A surface that puts aromatic rings beside acidic loops poses a mixed chemical problem: a binder has to cover greasy patches without stranding the polar groups next to them. That is the situation on this target, a CSD domain-containing protein from an uncultured Caudovirales phage.

Target sequence: MSDLEVYSGEVVWFHVEYGYGFITWQKDGVDQPDMFAHFSDIVLEGFKLLKAGQQVTFSLGTNNEGRPKATDIRIVG

Starting nanobody: QVQLQESGGGLVQAGGSLRLSCAASGSTSDIRTMGWYRQAPGKQREFVAISSRTATLDAGSVKGRFTISRDNAKNTVYLQMNSLEPEDTAVYYCNVPDPFGDYWGQGTQVTVSA

Modelled complex:
Amino acid sequence: MSDLEVYSGEVVWFHVEYGYGFITWQKDGVDQPDMFAHFSDIVLEGFKLLKAGQQVTFSLGTNNEGRPKATDIRIVG
Amino acid sequence: QVQLQESGGGLVQAGGSLRLSCAASGSTSDIRTMGWYRQAPGKQREFVAISSRTATLDAGSVKGRFTISRDNAKNTVYLQMNSLEPEDTAVYYCNVPDPFGDYWGQGTQVTVSA
């Protein structure tokens, strides 16, 4: 139950005031729809935000509306 | 500015099909993602499907019955809805996420009668 797969992606944009954005990514080399990223899912000390072009890792989850979202988002580049 | 116009809603009997369209106009050159959500009276808005320029994803609750597709040249997204059930009754909204605030259409009503 606890072995969540980790994916890599690149931040497309992130709206600091609204606290969300999108990550472009692939699964097994296949392009996927941009992944929704919310500030509450960012693993970062201090103010949680992303910037366009940052390389990230993340796992998959869903938001309250059932939309796929990134979880455990970590900046790696 | 982006404006979104949905069309294709209506009344259909259970088991039937509808095809929704959403055309984006205005400043459309940077649109990467277009999507569909729905909201029944008194319920929380629910994700239905999204399309980037190259890939699509739909919600598990409609898996296999709804197909999202996109014409990038026209900045138009479609939702083909098959095997409709009364629980699919809702206002269907087109959405374009944006760094400065999402754009939403005014919605198109889909009503599925038993």

Residues are numbered sequentially along each chain, not by an antibody scheme. Target residues are always labelled as such, and all others belong to the nanobody. Every structure and binding verdict here is computed, with no experiment behind it.

The target's strands carry Trp13, Tyr20, Phe22 and Phe36, while its loops supply Asp31, Pro33, Asp34 and Glu65. The starting nanobody meets this site with all three CDR loops and part of its framework. Each candidate is built on, and compared with, the best design so far, called the template.

## Candidate 1: position 98

Asp98Leu replaces a CDR3 carboxylate that only grazes target Trp13 and Tyr20. For this variant, the predicted strength of binding grows, and it becomes the template. Leucine makes the same faint contacts, so new packing does not explain the gain. An uncharged side chain may simply be easier to accommodate near these rings.

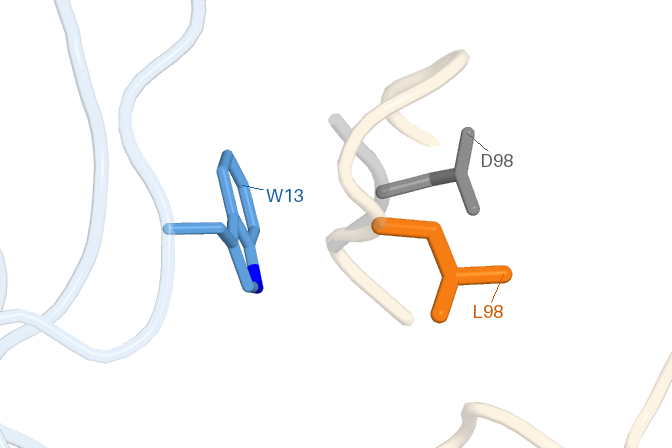
Asp98Leu beside target Trp13, with the old side chain in gray, the new one in orange and the target in blue. Only one of the repeated predictions is pictured each time, with dashes for its possible hydrogen bonds; only those that persist from model to model count as bonds in the text.

## Candidate 2: CDR1 and CDR3

Arg32Ser + Pro97Phe + Pro99Ile + Asp102Phe spans two loops. Arg32 lies against target Val12 and forms a salt bridge with target Asp34. Pro97 and Pro99 rest on target Phe22 and Trp13 respectively, and Asp102 now just brushes target Tyr20.

The flag on this set is a large predicted loss of affinity, and the template stays. No reliable binding pose emerges. Losing the salt bridge or the prolines' rigidity could be responsible, but the effects cannot be separated.

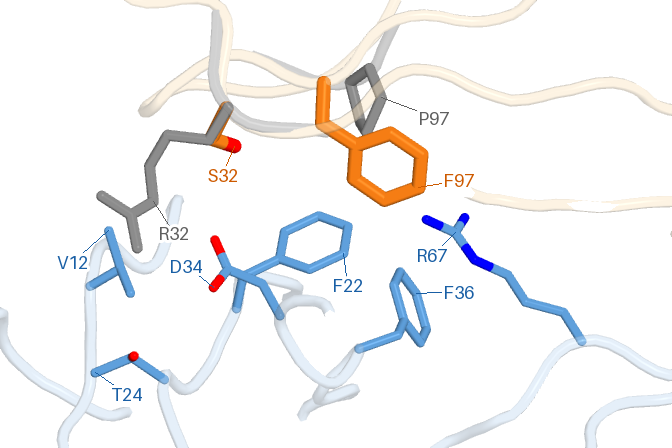
Pro97Phe and Arg32Ser laid onto the template's pose, near target Val12, Phe22 and Asp34.

## Candidate 3: all three loops

In Thr33Asn + Leu57Tyr + Phe100Ser + Asp102Phe, Thr33 and Asp102 start with only glancing contacts, to target Asp34 and Tyr20 respectively. Leu57 leans on target Pro68, and Phe100 has no lasting partner.

The combination is predicted to strengthen binding, and all four replacements carry forward. Asn33 hydrogen-bonds to the side chain and backbone of target Asp34. Phe102 settles against target Tyr20, Phe22 and Phe36, with a backbone hydrogen bond to that tyrosine. Tyr57 keeps the proline contact, and Ser100 stays off the target. An amide facing an acid and a ring facing rings are both plausible contributors, though neither is tested alone.

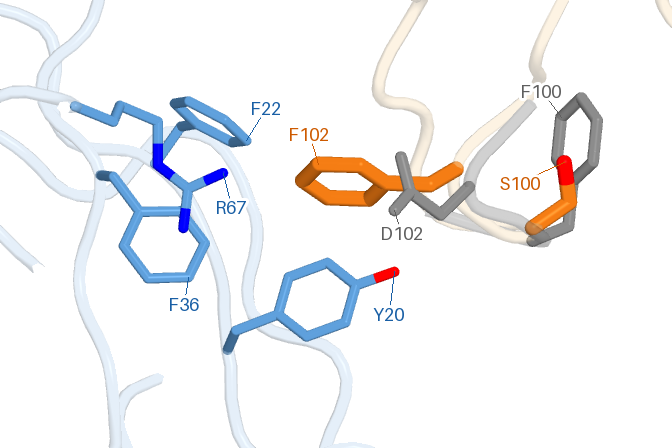
Asp102Phe and Phe100Ser, with target Tyr20, Phe22, Phe36 and Arg67.

## Candidate 4: position 30

Asp30Arg reverses the charge of a CDR1 residue that has no consistent contact with the target. The predicted strength of binding persists at about the same level, and the template is kept. Arginine finds no partner either, so the charge here probably sits too far away to matter much.

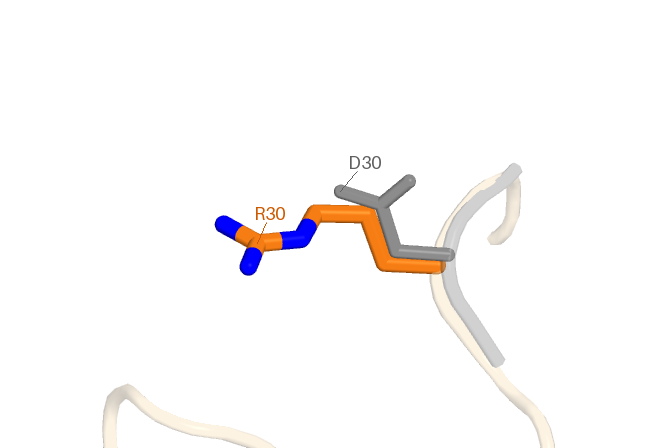
Asp30Arg, with no target residue close enough to be drawn.

## Candidate 5: positions 33 and 50

Asn33Tyr + Ile50Tyr puts rings in place of the amide that bonds to target Asp34 and the CDR2 side chain that touches target Pro33. The forecast is a steep drop in affinity, so neither is kept. The nanobody cannot be placed with confidence. Tyrosine may be too bulky at either position, and it cannot reproduce asparagine's hydrogen-bonding geometry.

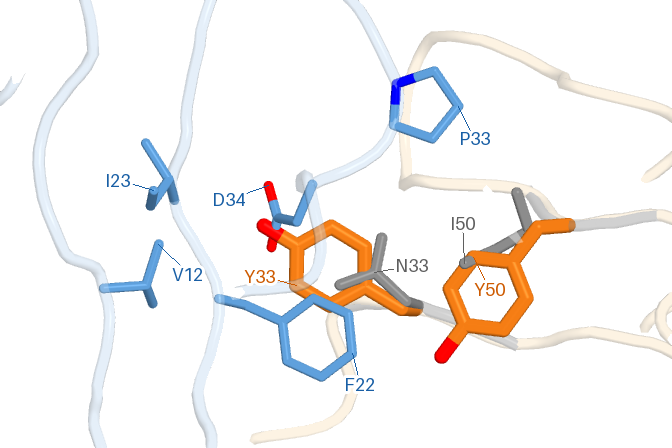
Asn33Tyr and Ile50Tyr laid onto the template's pose, near target Phe22, Pro33 and Asp34.

## Candidate 6: positions 50 and 102

Ile50Val + Phe102Trp trims the side chain on target Pro33 and enlarges the ring on target Tyr20, Phe22 and Phe36. The pair strengthens modelled binding and becomes the template.

Val50 still reaches the proline, and Trp102 covers the same aromatic cluster, although the backbone hydrogen bond to target Tyr20 is gone. The broader indole may fit those rings better, but the valine could share the credit.

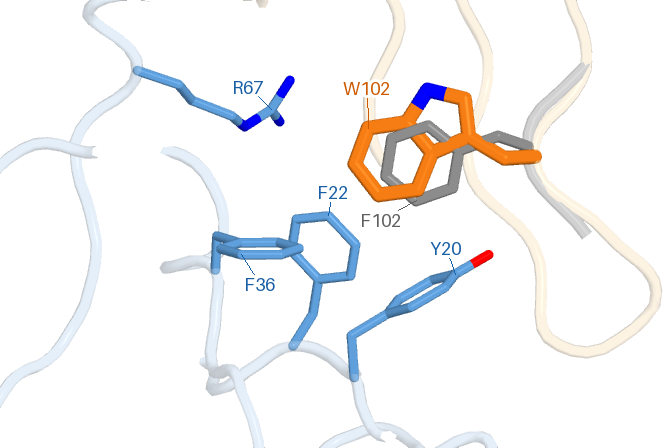
Phe102Trp among target Tyr20, Phe22, Phe36 and Arg67.

## Candidate 7: positions 33, 52, 56 and 98

Asn33Tyr + Ser52Arg + Thr56Ser + Leu98Val alters the hydrogen-bonding partner of target Asp34 and a serine nestled against target Pro33. Thr56 only skims that proline, as Leu98 does target Trp13.

Predicted binding strength shrinks sharply, and the template stands. With no dependable pose to inspect, crowding of the target's loop by tyrosine or arginine is only a guess.

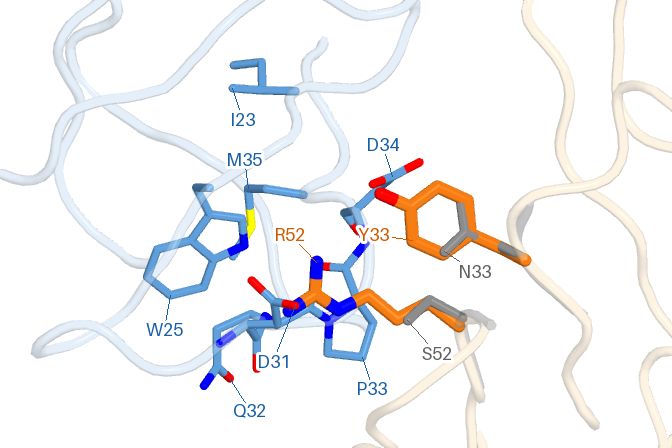
Asn33Tyr and Ser52Arg laid onto the template's pose, beside the target loop from Asp31 to Asp34.

## Candidate 8: positions 33 and 98

Asn33His + Leu98Asp swaps the amide at target Asp34 for an imidazole and restores the original acid at the edge of target Trp13. The prediction flags a major affinity loss, and the pair is dropped.

The nanobody adopts a different pose, in which His33 hydrogen-bonds to target Trp13 and Asp34 and touches target Phe22, while Asp98 loses contact. Histidine's new partners do not add up to a better interface. Undoing the earlier gain at 98 probably contributes.

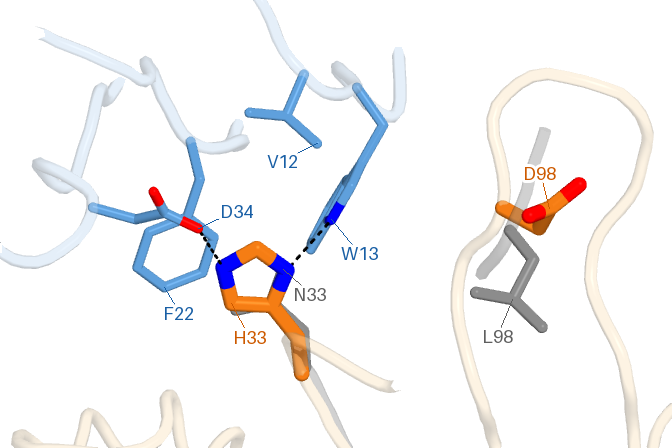
Asn33His and Leu98Asp with target Trp13, Phe22 and Asp34, the template overlaid on the candidate's pose.

## Candidate 9: positions 52 and 99

Ser52Asp + Pro99Asn changes residues that sit against target Pro33 and Trp13 respectively. It is expected to weaken binding severely and is set aside. No convincing complex forms. Asp52 would bring negative charge to an already acidic loop, and Asn99 would give up ring-to-ring contact, so either could be at fault.

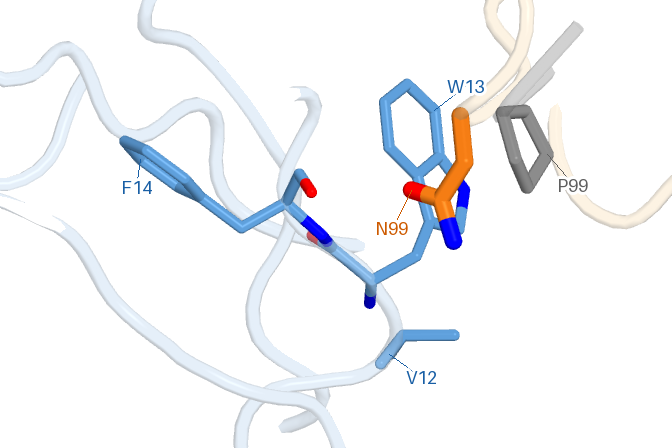
Pro99Asn laid onto the template's pose, near target Val12, Trp13 and Phe14.

## Candidate 10: position 99

Pro99Leu, on its own, exchanges the ring resting on target Trp13 for a flexible hydrophobic side chain. The computed strength of binding falls a long way, and proline stays.

The pose shifts and Leu99 has no stable contact. Elsewhere, Asn33 loses its hydrogen bond to the side chain of target Asp34, and framework Tyr37 loses its bond to target Arg67. Greasiness is apparently not enough: proline probably also shapes CDR3 in a way that keeps the wider interface aligned.

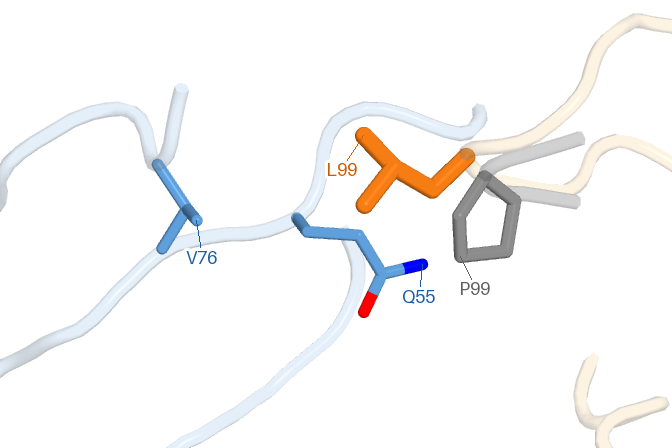
Pro99Leu with target Gln55 and Val76, the template overlaid on the candidate's pose.

## Candidate 11: position 50

Val50Phe enlarges a compact side chain in contact with target Pro33. The flag here is a large predicted affinity loss, so valine remains.

Phe50 meets target Phe22 instead of the proline, and Asn33 loses its hydrogen bond to the backbone of target Asp34. The space seems to suit valine or isoleucine but not a ring, which also fits the earlier tyrosine result.

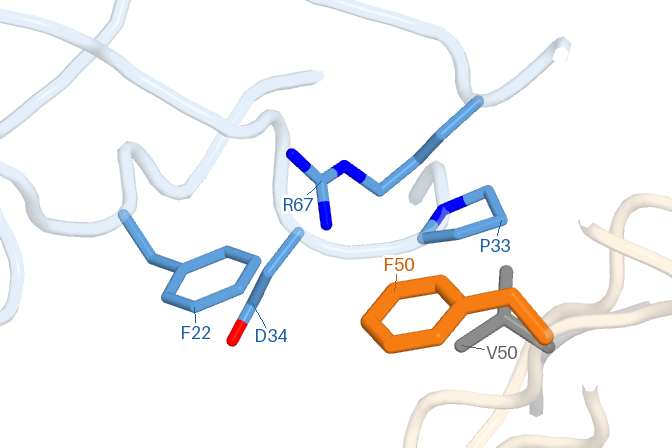
Val50Phe among target Phe22, Pro33, Asp34 and Arg67.

## Candidate 12: positions 33, 50, 98 and 102

Asn33Asp + Val50Ile + Leu98Ser + Trp102Asp changes the residues on target Asp34 and Pro33, the light contact with target Trp13, and the indole covering the aromatic cluster. Together they greatly weaken predicted binding, and none is kept.

Asp33 retains the backbone hydrogen bond but places its charge close to that of target Asp34. Asp102 hardly reaches target Tyr20, while Ile50 and Ser98 keep their predecessors' contacts. Tyr37 also loses its bond to target Arg67, and Ala55 leaves target Gln32 and Pro33. Repulsion and uncovered rings are the likeliest costs.

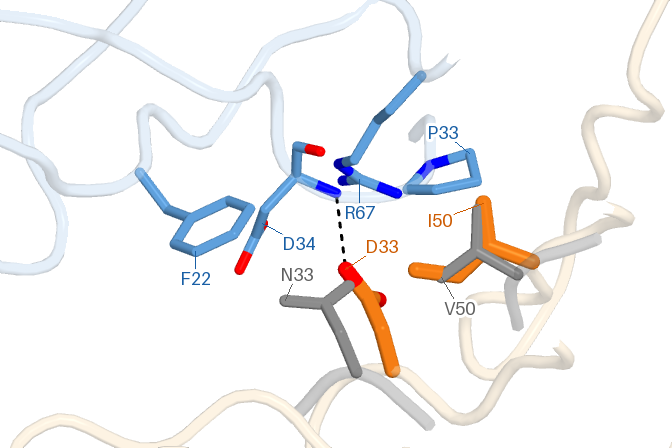
Asn33Asp and Val50Ile, with target Phe22, Pro33 and Asp34.

## Candidate 13: positions 32, 33, 56 and 99

Arg32Asp + Asn33His + Thr56Arg + Pro99Val replaces both CDR1 partners of target Asp34, a threonine at the fringe of target Pro33, and the proline on target Trp13. Expected binding strength shrinks drastically, leaving the template in place.

The model finds no trustworthy pose. Turning a salt bridge into a pair of like charges is one plausible cause, and losing Pro99 is another.

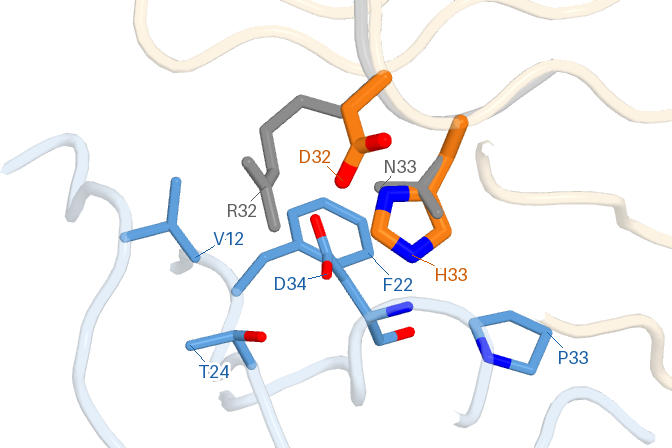
Asn33His and Arg32Asp laid onto the template's pose, near target Val12, Pro33 and Asp34.

## Candidate 14: positions 32 and 99

Arg32Met + Pro99Leu removes the charge paired with target Asp34, keeps a long side chain where arginine meets target Val12, and replaces the proline on target Trp13. The prediction points to a heavy affinity loss, and the template holds.

The pose is unresolved. Methionine cannot form the salt bridge, but Pro99Leu is already very costly alone, so this says little about position 32.

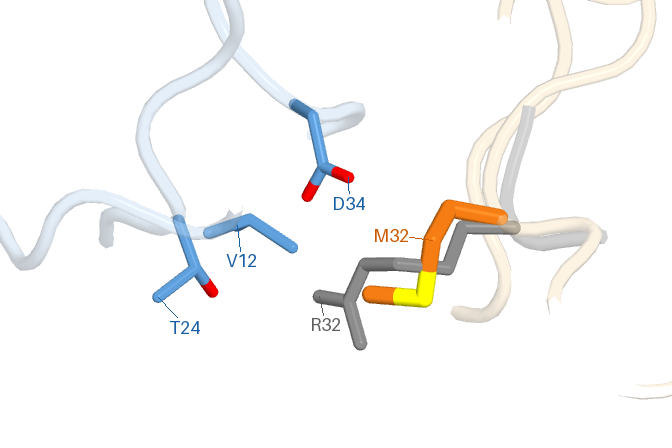
Arg32Met laid onto the template's pose, near target Val12, Thr24 and Asp34.

## Candidate 15: positions 32, 52, 97 and 98

Arg32Ser + Ser52Ala + Pro97His + Leu98Lys alters the residues on target Asp34 and Val12, Pro33, Phe22 and, marginally, Trp13. The set weakens modelled binding dramatically and is discarded.

No credible pose appears, even with Pro99 intact. The missing salt bridge and a looser CDR3 are reasonable suspects, though neither is isolated.

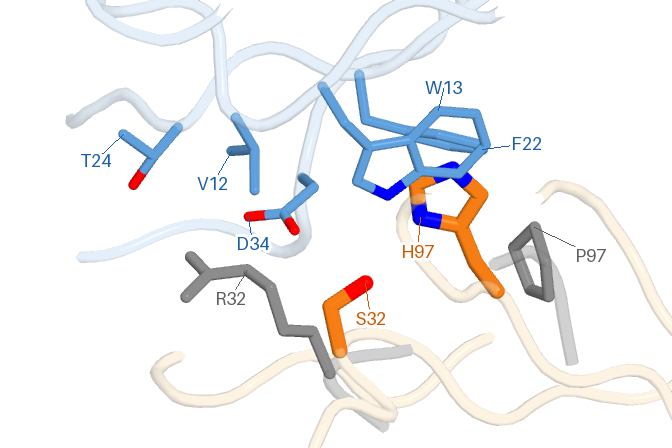
Pro97His and Arg32Ser laid onto the template's pose, near target Val12, Phe22 and Asp34.

## Candidate 16: position 101

Gly101Val adds a branched side chain to a CDR3 residue that lightly touches target Tyr20. For this variant, the predicted strength of binding shrinks, and glycine stays.

Val101 has no persistent contact, and so small a change in contacts hardly explains the loss. Glycine may permit a backbone bend next to Trp102 that other residues resist.

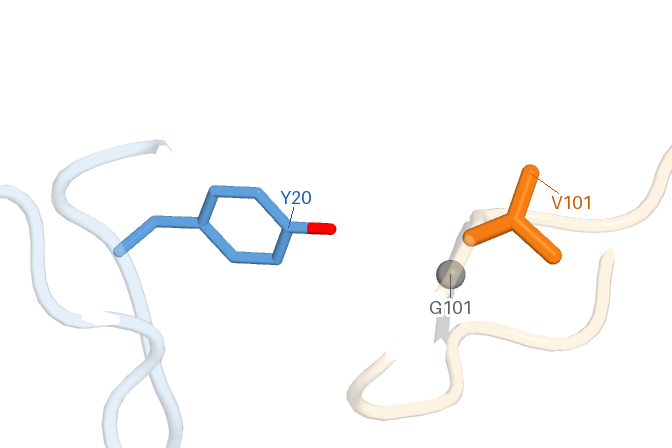
Gly101Val near target Tyr20.

## Candidate 17: positions 55 and 57

Ala55Val + Tyr57Arg changes two CDR2 residues. In the template, Ala55 tucks against target Asp31, Gln32 and Pro33, and Tyr57 lies against target Pro33 and Pro68. A large affinity loss is predicted, so both original residues remain.

The nanobody's placement becomes uncertain. Valine may crowd the loop, or arginine may be a poor substitute for a nonpolar surface against the prolines.

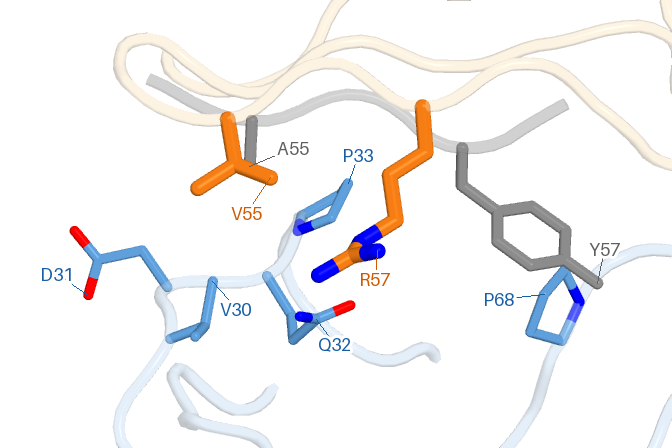
Ala55Val and Tyr57Arg laid onto the template's pose, near target Asp31, Gln32, Pro33 and Pro68.

## Candidate 18: positions 33, 98, 99 and 101

Asn33Thr + Leu98Ile + Pro99Leu + Gly101Asp changes the amide bonded to target Asp34, the leucine and proline by target Trp13, and the glycine skirting target Tyr20. It is computed to weaken binding greatly and is not adopted.

In a different pose, Thr33 touches target Val12 and Leu99 touches target Gln55, while Ile98 and Asp101 find no regular partners. Pro99Leu could account for much of this, given its effect alone.

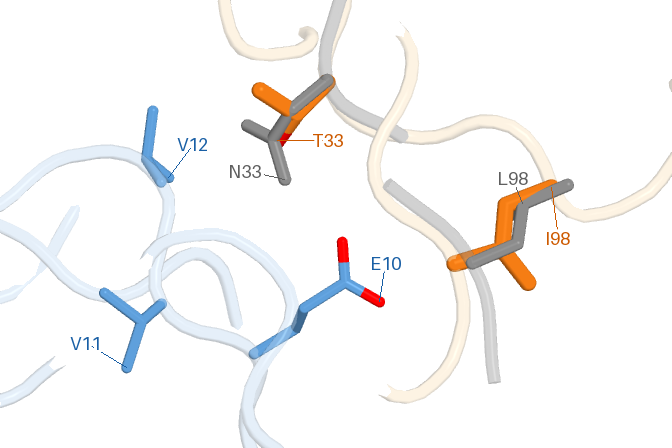
Asn33Thr and Leu98Ile with target Glu10, Val11 and Val12, the template overlaid on the candidate's pose.

## The final design and what the target wants

The best design is candidate 6, which carries Thr33Asn + Ile50Val + Leu57Tyr + Asp98Leu + Phe100Ser + Asp102Trp. Its interface is modelled with confidence, and it is predicted to bind far better than the starting nanobody.

Final sequence: QVQLQESGGGLVQAGGSLRLSCAASGSTSDIRNMGWYRQAPGKQREFVAVSSRTATYDAGSVKGRFTISRDNAKNTVYLQMNSLEPEDTAVYYCNVPLPSGWYWGQGTQVTVSA

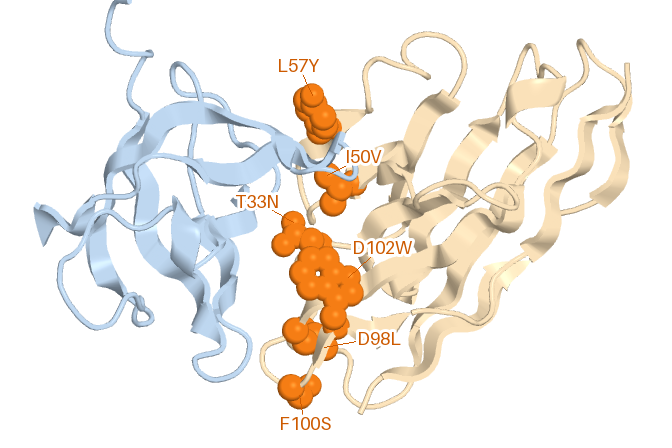
The whole final complex, with the target in pale blue, the nanobody in pale orange and side chains that differ from the start as orange spheres.

On the target's aromatic face, the predictions favor a large ring at 102 to cover target Tyr20, Phe22 and Phe36, with Pro97 on target Phe22 and Pro99 on target Trp13. They also favor leucine over aspartate at 98 and glycine over valine at 101.

At target Asp34, they favor a positive charge at 32 and a neutral amide at 33. Around target Pro33, they favor compact residues such as Val50, Ser52 and Ala55, with Tyr57 reaching across to target Pro68. These preferences, like those at 97 and 102, rest largely on grouped replacements and are less certain individually.

The framework completes the interface, with Arg45 paired to target Glu65, Tyr37 bonded to target Arg67, and Phe47 lying along target Gly66 to Pro68. None of these is varied, so their importance is inferred from contacts alone.

The clearest things to avoid, by these predictions, are giving up Pro99 and putting a ring at 50. Acids facing the target's Asp34 or its aromatic cluster, and bulky residues at 33, also look unfavorable.